# Pairing a minibinder with the edge of a β-sheet

The surface covered by this binder belongs to a gamma-butyrobetaine hydroxylase-like N-terminal domain-containing protein. It consists of a β-strand with backbone groups free for hydrogen bonding and, beside it, a patch of largely hydrophobic side chains. The binder is an 84-residue miniprotein.

Target sequence: MTTKHRPTEIHLHQKSRVLELVYDNGVRHKLPCEFLRVYSPSAEVTGHGPGQEVLQLGKEDVNINAIEPVGNYAVKLVFSDGHDTGIFDWNYLYRMGEDQDALWQKYLKRLADAGHQRKVN

Starting binder: MSKEKLEKIEEKAKKYIEKVEKEPPGIYSFSPETWEYFANEEYAKAFAKAIVKNAPKSKKVKKYFKNFPFTKFKKAYNEVLKEQ

This is the structural model for those sequences.
């Protein structure tokens, strides 16, 4: 595993529930905590392989309570709903940011296909 | 811990206090280059002591660091506050 992009700044916006990352190539991403939570790279979410992903519901109000470094290549995000098993390496976070709109629309489609309406406040 | 490292921790703490005094509430900012001050138990305790020493009466600084989103630093900071 080779880290291609390393953050130089990390900002946790607790009120708006956003994790902001600025990378060594100048790219800036603002990742909603809900987005991070529903795409957490934990087996609880990803399942046992492709096509086995577990649809995450009711995560609209999730925040990040703690950030724990994992080596020099990743962080563990401790979410307010108790989920703490996702280890987000910098490459994964970077890809989430680059593909944010497409991944979010894919998630919304999965919710719609499951008949679930997100809580909007 | 060496005298030079303690002096660097003190200087970083002072700069971080200035930054915190300027930031809106509810935003926690850091860099992976400063990871060691929050994730290493020995450095986190020294950093916490420097914060308390250099901003002993600031409610904003206290609120910020009491809830800082690094488990080891948050624990160290709250322990140092109890000693005061």
């Amino acid at each position: 595993m080779t880290t291609k992009h390393r953050p130089t700044e990390i900002h946790l916006h607790q009120k708006s529930r956003v994790l902001e990352l600025v990378y060594d190539n100048g790219v800036r991403h603002k990742l909603p905590c809900e987005f991070l939570r529903v795409y957490s790279p934990s087996a609880e979410v990803t399942g046992h392989g492709p096509g086995q992903e577990v649809l995450q519901l009711g995560k609209e109000d999730v925040n990040i309570n703690a950030i724990e470094p994992v080596g020099n290549y990743a962080v563990k995000l401790v979410f307010s709903d108790g989920h703490d098993t996702g280890i987000f390496d910098w490459n994964y976070l970077y890809r989430m940011g680059e593909d944010q709109d497409a991944l979010w629309q894919k998630y919304l489609k999965r919710l719609a296909d499951a008949g679930h309406q997100r809580k909007v406040n | 811990m060496s005298k030079e490292k303690l002096e660097k921790i003190e200087e970083k703490a002072k700069k971080y206090i200035e930054k915190v005094e300027k930031e809106p509430p509810g935003i926690y900012s850091f860099s992976p280059e400063t990871w060691e001050y929050f994730a290493n138990e020995e450095y986190a305790k020294a950093f916490a002591k420097a914060i308390v020493k250099n901003a002993p009466k600031s409610k904003k600084v206290k609120k910020y660091f009491k809830n800082f989103p690094f488990t080891k630093f948050k624990k160290a900071y709250n322990e140092v506050l109890k000693e005061q």

Binder residues 26 to 32 run along target residues 8 to 14. A binder helix carrying Trp35 and a separate segment at positions 69 to 71 cover the neighboring patch. Both chains have a Pro69.

All structures and changes in binding here come from computation, and none has been checked by experiment. Each variant is compared with the baseline, the best design up to that point.

## The paired strand and its neighbors

The first variant is Phe30→Ile/Pro69→Tyr. The binder's Phe30 shares a backbone hydrogen bond with target Ile10 and rests against Ile10 and Ile67, while its Pro69 touches target Leu12 and bonds to the backbone of Ile67. Predicted affinity decreases sharply. The variant cannot be placed reliably on the target, so there are no contacts to show which mutation is responsible.

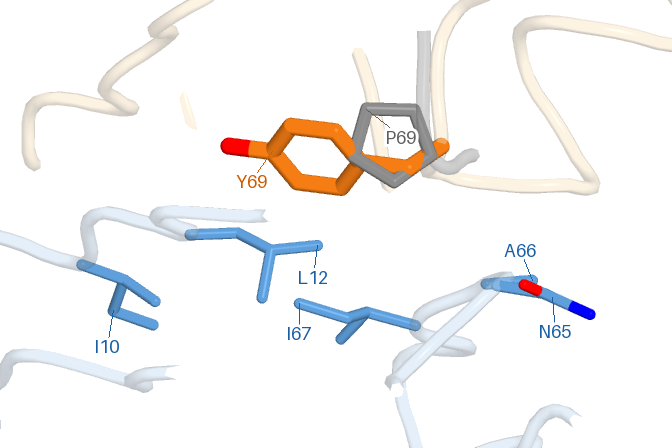
Binder Pro69→Tyr near target Ile10, Leu12 and Ile67, with the old side chain in gray, the new one in orange and target residues in blue. Throughout, dashed lines are the polar contacts of just the one model drawn; the text follows the consensus of the predictions, so the two can differ.

Ile27→Val/Ser31→Tyr changes two binder strand residues: Ile27 lies against target His13, and Ser31 grazes target Thr8. This variant is predicted to bind more tightly and becomes the baseline. Val27 keeps the His13 contact, while Tyr31 reaches target Glu9. The ring plausibly covers surface that serine cannot, though either mutation could supply the gain.

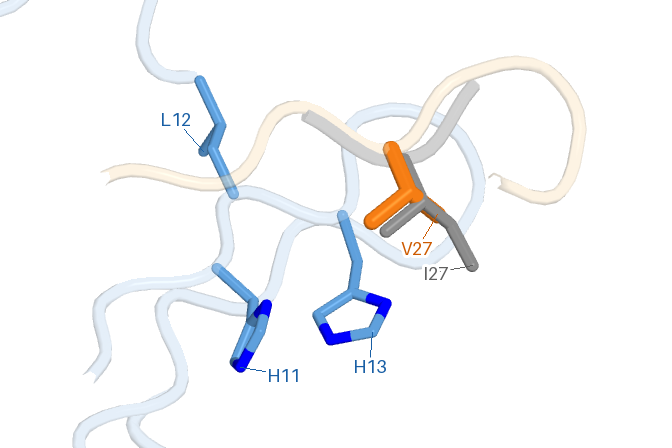
Binder Ile27→Val beside target His11, Leu12 and His13.

Next comes Tyr28→Val/Thr71→Val. Binder Tyr28 pairs with the backbone of target Leu12 and leans on Gln14, and binder Thr71 hydrogen-bonds to target Glu68. Predicted binding is weaker. Val28 preserves the backbone pairing but loses Gln14, and Val71 has no hydroxyl to offer Glu68. Either loss may matter.

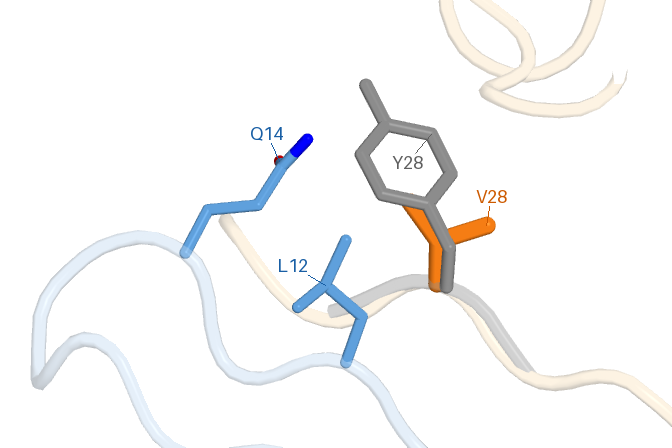
Binder Tyr28→Val with target Leu12 and Gln14.

In Pro25→Glu/Trp35→Val, the binder's original proline only brushes target Lys15, whereas its tryptophan spans target Ile10, Pro69, Val75 and Trp90. The pair is predicted to diminish binding. Glu25 remains peripheral, Val35 reaches only target Pro69, and binder Ala39 loses its contact with that proline. Valine is probably too small to cover this hydrophobic patch.

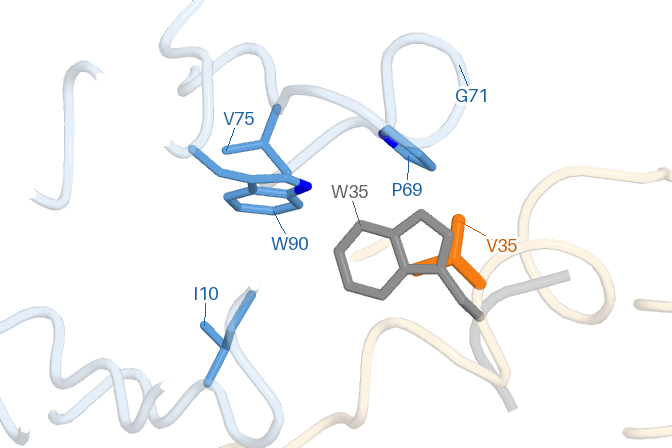
Binder Trp35→Val among target Ile10, Pro69, Val75 and Trp90.

## Side chains along the strand

Val27→Trp alone replaces the binder residue resting on target His13, and predicted affinity decreases. Tryptophan keeps that contact and also touches and hydrogen-bonds to target His11, but binder Ser29 stops packing against His11. The bulky ring may gain its contacts at its neighbor's expense.

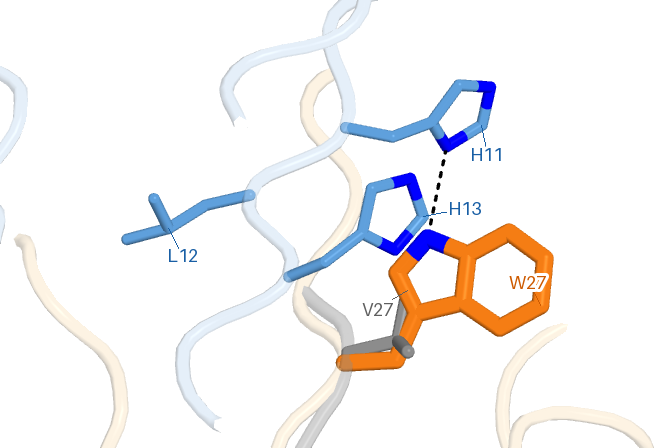
Binder Val27→Trp beside target His11 and His13.

Tyr28→Phe/Phe70→Asp alters two binder aromatics: Tyr28, which meets target Leu12 and Gln14, and Phe70, which lies on target Ile67 and Pro69. Predicted binding is essentially unchanged, and the baseline stays. Phe28 reproduces the tyrosine's contacts, while Asp70 only skims the target. Unless the two effects cancel, neither the hydroxyl at 28 nor the ring at 70 seems to contribute much.

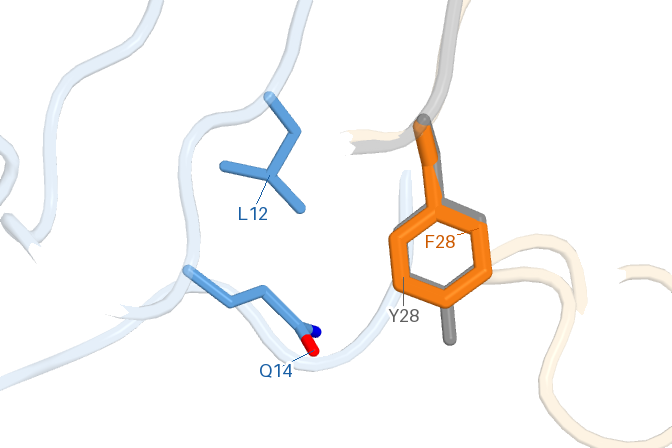
Binder Tyr28→Phe with target Leu12 and Gln14.

With Val27→Phe, the binder's contact with target His13 changes again. The variant is predicted to bind more weakly. Like tryptophan, phenylalanine spreads across target His11 and His13 while binder Ser29 loses its packing on His11, suggesting that a large ring fits poorly here.

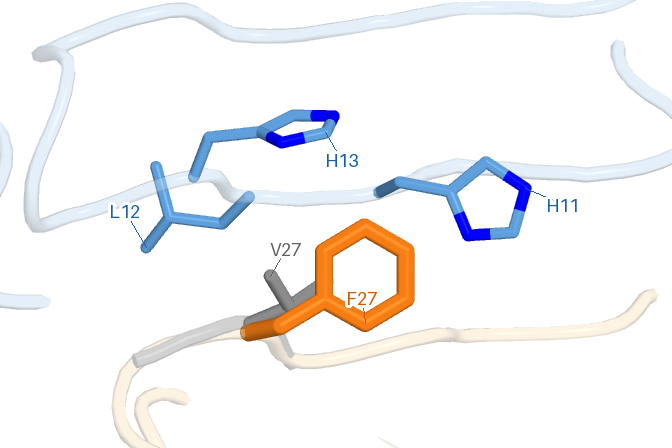
Binder Val27→Phe beside target His11 and His13.

Ser29→Ala/Phe30→Ile replaces the binder serine that hydrogen-bonds to target His11 and the ring that contacts target Ile10 and Ile67. The combination is predicted to be harmful. Ala29 still touches His11 but cannot make the hydrogen bond, and Ile30 retains only its backbone bond to Ile10. Both positions give something up, and this variant alone cannot separate their effects.

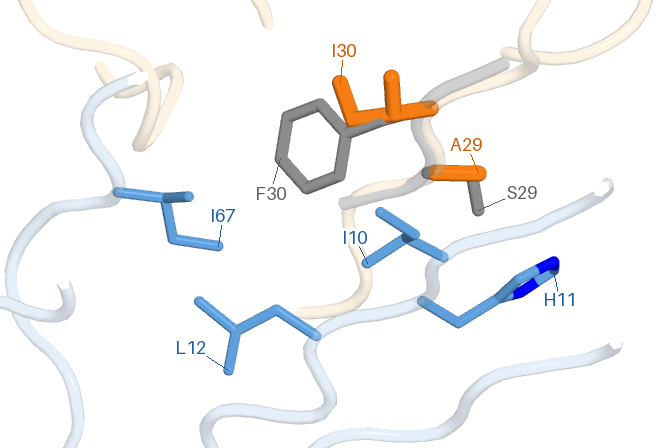
Binder Ser29→Ala/Phe30→Ile with target Ile10, His11 and Ile67.

Val27→Leu lengthens the binder side chain next to target His13 by one carbon. Predicted affinity decreases. Leucine still touches His13, so the contacts do not explain the result. One possibility is that valine, branched at its β-carbon, supports this strand better than leucine, phenylalanine or tryptophan.

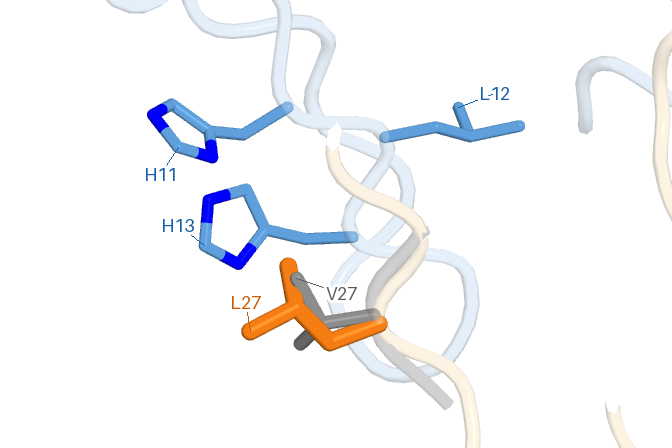
Binder Val27→Leu beside target His11 and His13.

Gly26→His/Tyr28→Leu acts near the start of the binder strand, where Gly26 bonds to the backbone of target Gln14 and Tyr28 lays its ring against the same residue. Predicted binding is much weaker. Yet the backbone bonds survive, Leu28 still touches Gln14, and His26 adds contact with target Lys15. The cause may lie beyond these contacts: position 26 could need a backbone shape that glycine adopts easily, or leucine could be a poor substitute for a flat ring.

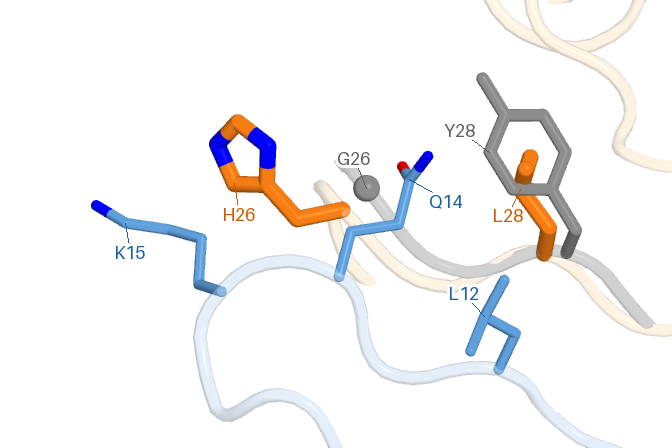
Binder Gly26→His/Tyr28→Leu with target Leu12, Gln14 and Lys15.

Pro25→Gln/Tyr28→Ala changes the binder proline at the fringe of target Lys15 and the ring on target Gln14. Predicted affinity decreases steeply. Gln25 makes as little contact as proline did, while Ala28 keeps its backbone bond but no longer reaches Gln14. Losing the ring is the likelier cause, consistent with the valine and leucine variants at 28.

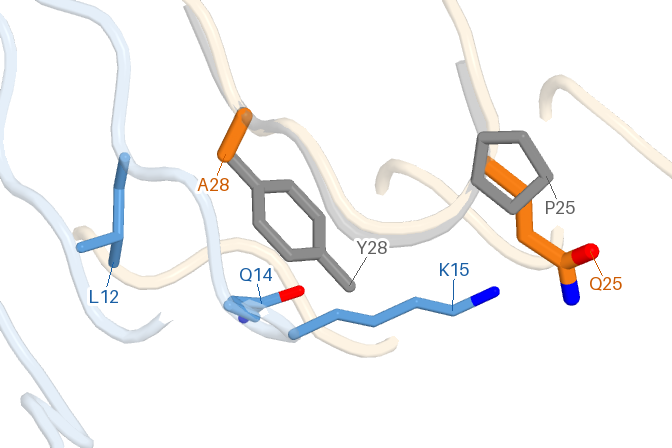
Binder Pro25→Gln/Tyr28→Ala with target Leu12, Gln14 and Lys15.

Ser29→Ala now appears alone, removing the binder hydroxyl that bonds to target His11. It is predicted to be harmless, though it is not carried forward. Alanine stays against His11, with some packing rearranged elsewhere. The hydrogen bond appears dispensable, which points to Ile30 as the problem in the earlier Ser29→Ala/Phe30→Ile pair.

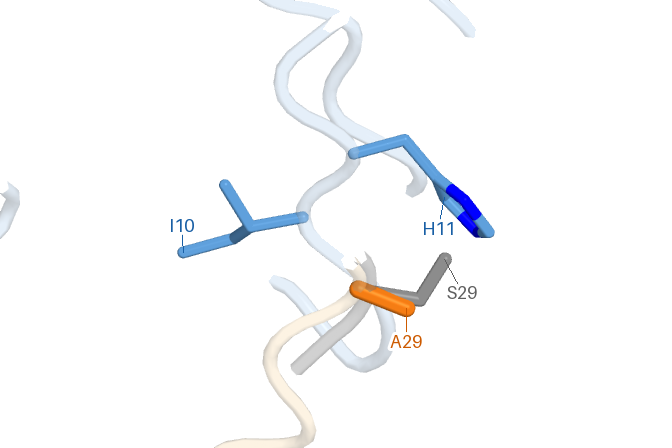
Binder Ser29→Ala beside target Ile10 and His11.

Ser29→Lys/Phe30→Val again changes the binder residues facing target His11 and target Ile10 and Ile67, respectively. This variant is predicted to bind more weakly. Lys29 touches His11 without a hydrogen bond, and Val30 keeps its backbone bond without the ring's packing. A long, positive side chain may sit poorly beside histidine, or this baseline may depend on the ring.

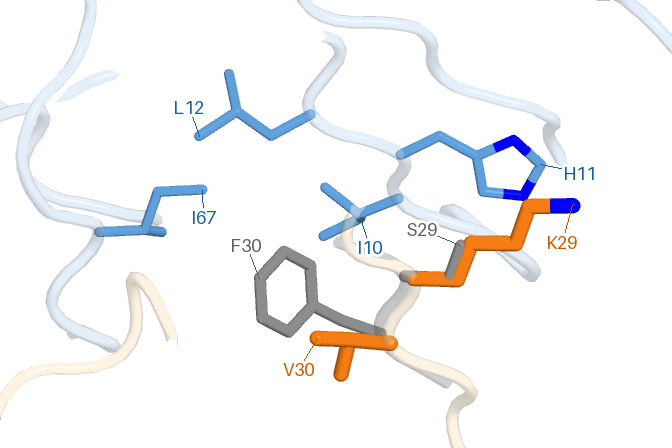
Binder Ser29→Lys/Phe30→Val with target Ile10, His11 and Ile67.

## The strand's ends and the hydrophobic patch

Pro32→Ser/Thr71→Leu replaces the binder proline resting on target Thr8 and the threonine bonded to target Glu68. The pair is predicted to boost binding, and both mutations enter the baseline. Ser32 forms a backbone hydrogen bond with Thr8, while Leu71 trades the polar bond for contact with target Ala66. Unlike proline, serine has a backbone NH to donate, so longer strand pairing is a plausible reason, although leucine may also contribute.

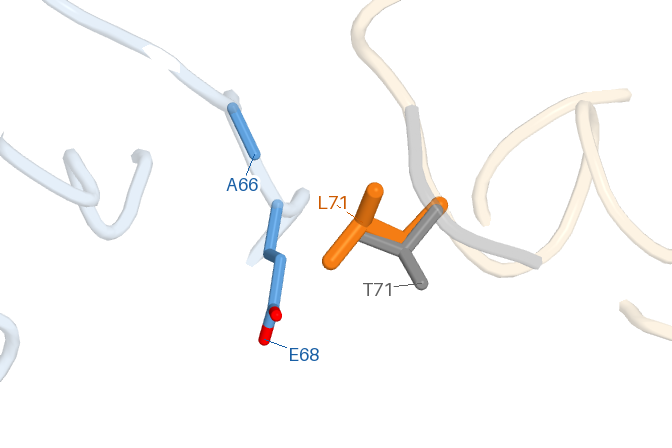
Binder Thr71→Leu near target Ala66 and Glu68.

On this baseline, Phe30→Val alone removes the binder ring lying against target Ile10 and Ile67. Predicted affinity increases, and Val30 is kept. Only the backbone bond to Ile10 remains, so the contacts offer no explanation. Valine's compact shape and preference for strands may suit the segment now that Ser32 is present. The earlier loss with Val30 could therefore reflect either Lys29 or the different background.

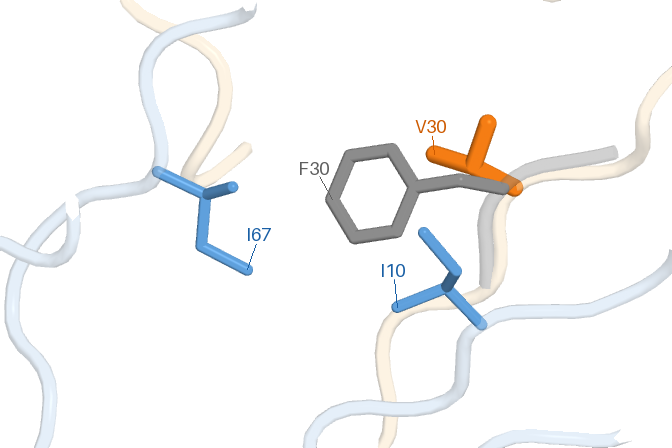
Binder Phe30→Val with target Ile10 and Ile67.

Pro25→Asp/Leu71→Thr changes the binder proline near target Lys15 and the leucine that now touches target Ala66 and Glu68. Predicted affinity holds about steady, leaving the baseline in place. Asp25 settles against Lys15, while Thr71 makes only glancing contact. This hints that Ser32 mattered more than Leu71 in their joint gain, although attraction between aspartate and lysine could mask a loss.

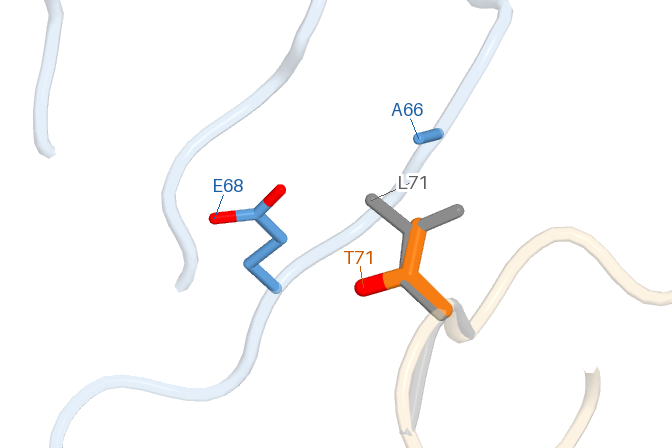
Binder Leu71→Thr near target Ala66 and Glu68.

Gly26→Leu/Pro69→Tyr alters two binder loop residues that bond to the target backbone, at Gln14 and Ile67 respectively; the proline also touches target Leu12. Predicted binding is far weaker. Both bonds persist, Leu26 reaches target Lys15, and Tyr69 adds packing on Ile67 and a hydrogen bond to the backbone of target Ile10. Added contacts cannot account for the drop. Glycine's flexibility or proline's rigidity may be needed to shape these loops.

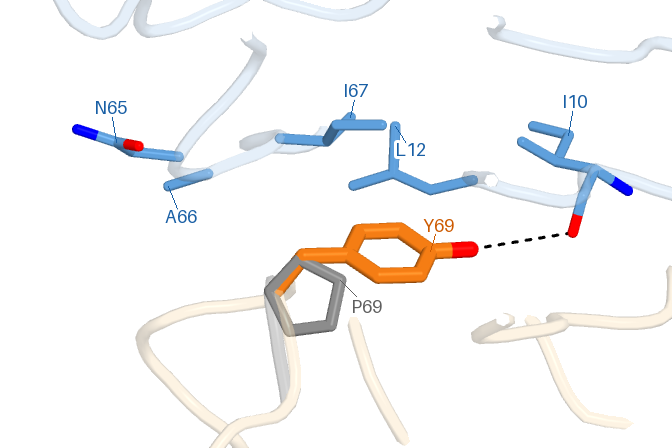
Binder Pro69→Tyr among target Ile10, Leu12 and Ile67.

Trp35→Phe changes the binder ring covering target Ile10, Pro69, Val75 and Trp90. There is little difference in predicted binding, and tryptophan stays. Phenylalanine keeps Ile10 and shifts toward target Pro7 and Thr8. It apparently finds enough alternative surface to compensate, which valine at this position does not.

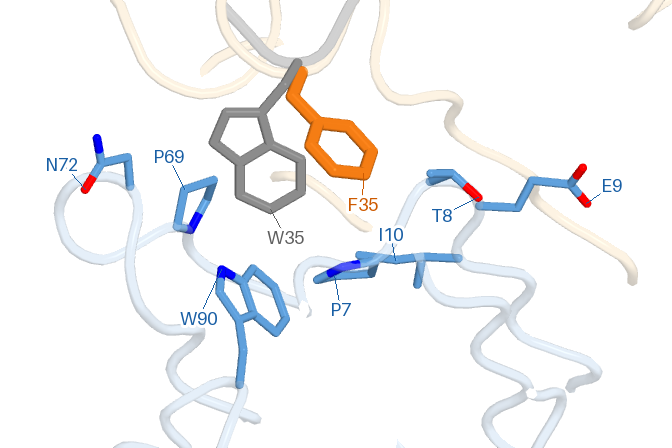
Binder Trp35→Phe with target Pro7, Thr8, Ile10, Pro69 and Trp90.

## The whole interface

The best design overall carries Ile27→Val/Phe30→Val/Ser31→Tyr/Pro32→Ser/Thr71→Leu. It is predicted to bind much more tightly than the starting binder, and its interface is modelled with confidence.

Final binder: MSKEKLEKIEEKAKKYIEKVEKEPPGVYSVYSETWEYFANEEYAKAFAKAIVKNAPKSKKVKKYFKNFPFLKFKKAYNEVLKEQ

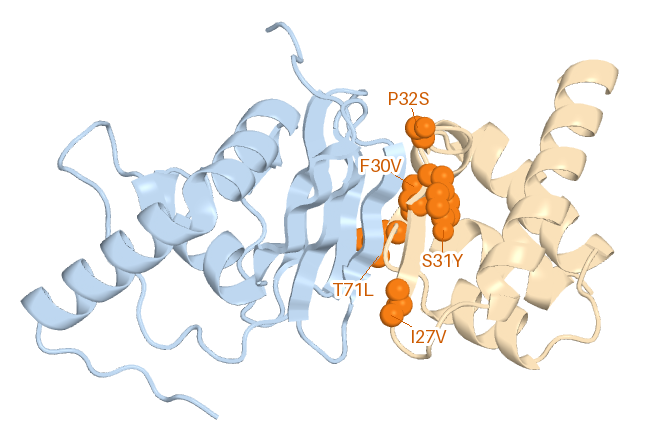
The final complex, with the target in pale blue, the binder in pale orange and side chains that differ from the start as orange spheres.

The predictions favor an extended run of backbone pairing, in which binder positions 26, 28, 30 and 32 bond to target Gln14, Leu12, Ile10 and Thr8. Along that run, they prefer valine at binder position 27, an aromatic ring at 28 and, with Ser32 and Leu71 present, valine at 30. Binder position 35 appears to need an aromatic side chain against target Ile10 and its surroundings. The binder's Tyr31, Ser32 and Leu71 belong to favored pairs, though none is tested alone, while its hydroxyl at 29 and ring at 70 look optional.

The predictions disfavor leucine or aromatic rings at binder position 27. With less certainty, because the mutations come in pairs, they also argue against isoleucine at 30, lysine at 29, losing the ring at 28 or 35, and replacing the binder's Gly26 or Pro69. Several variants add contacts and still lose predicted affinity, so a side chain here should suit the binder's own strand or loop as well as the surface opposite it.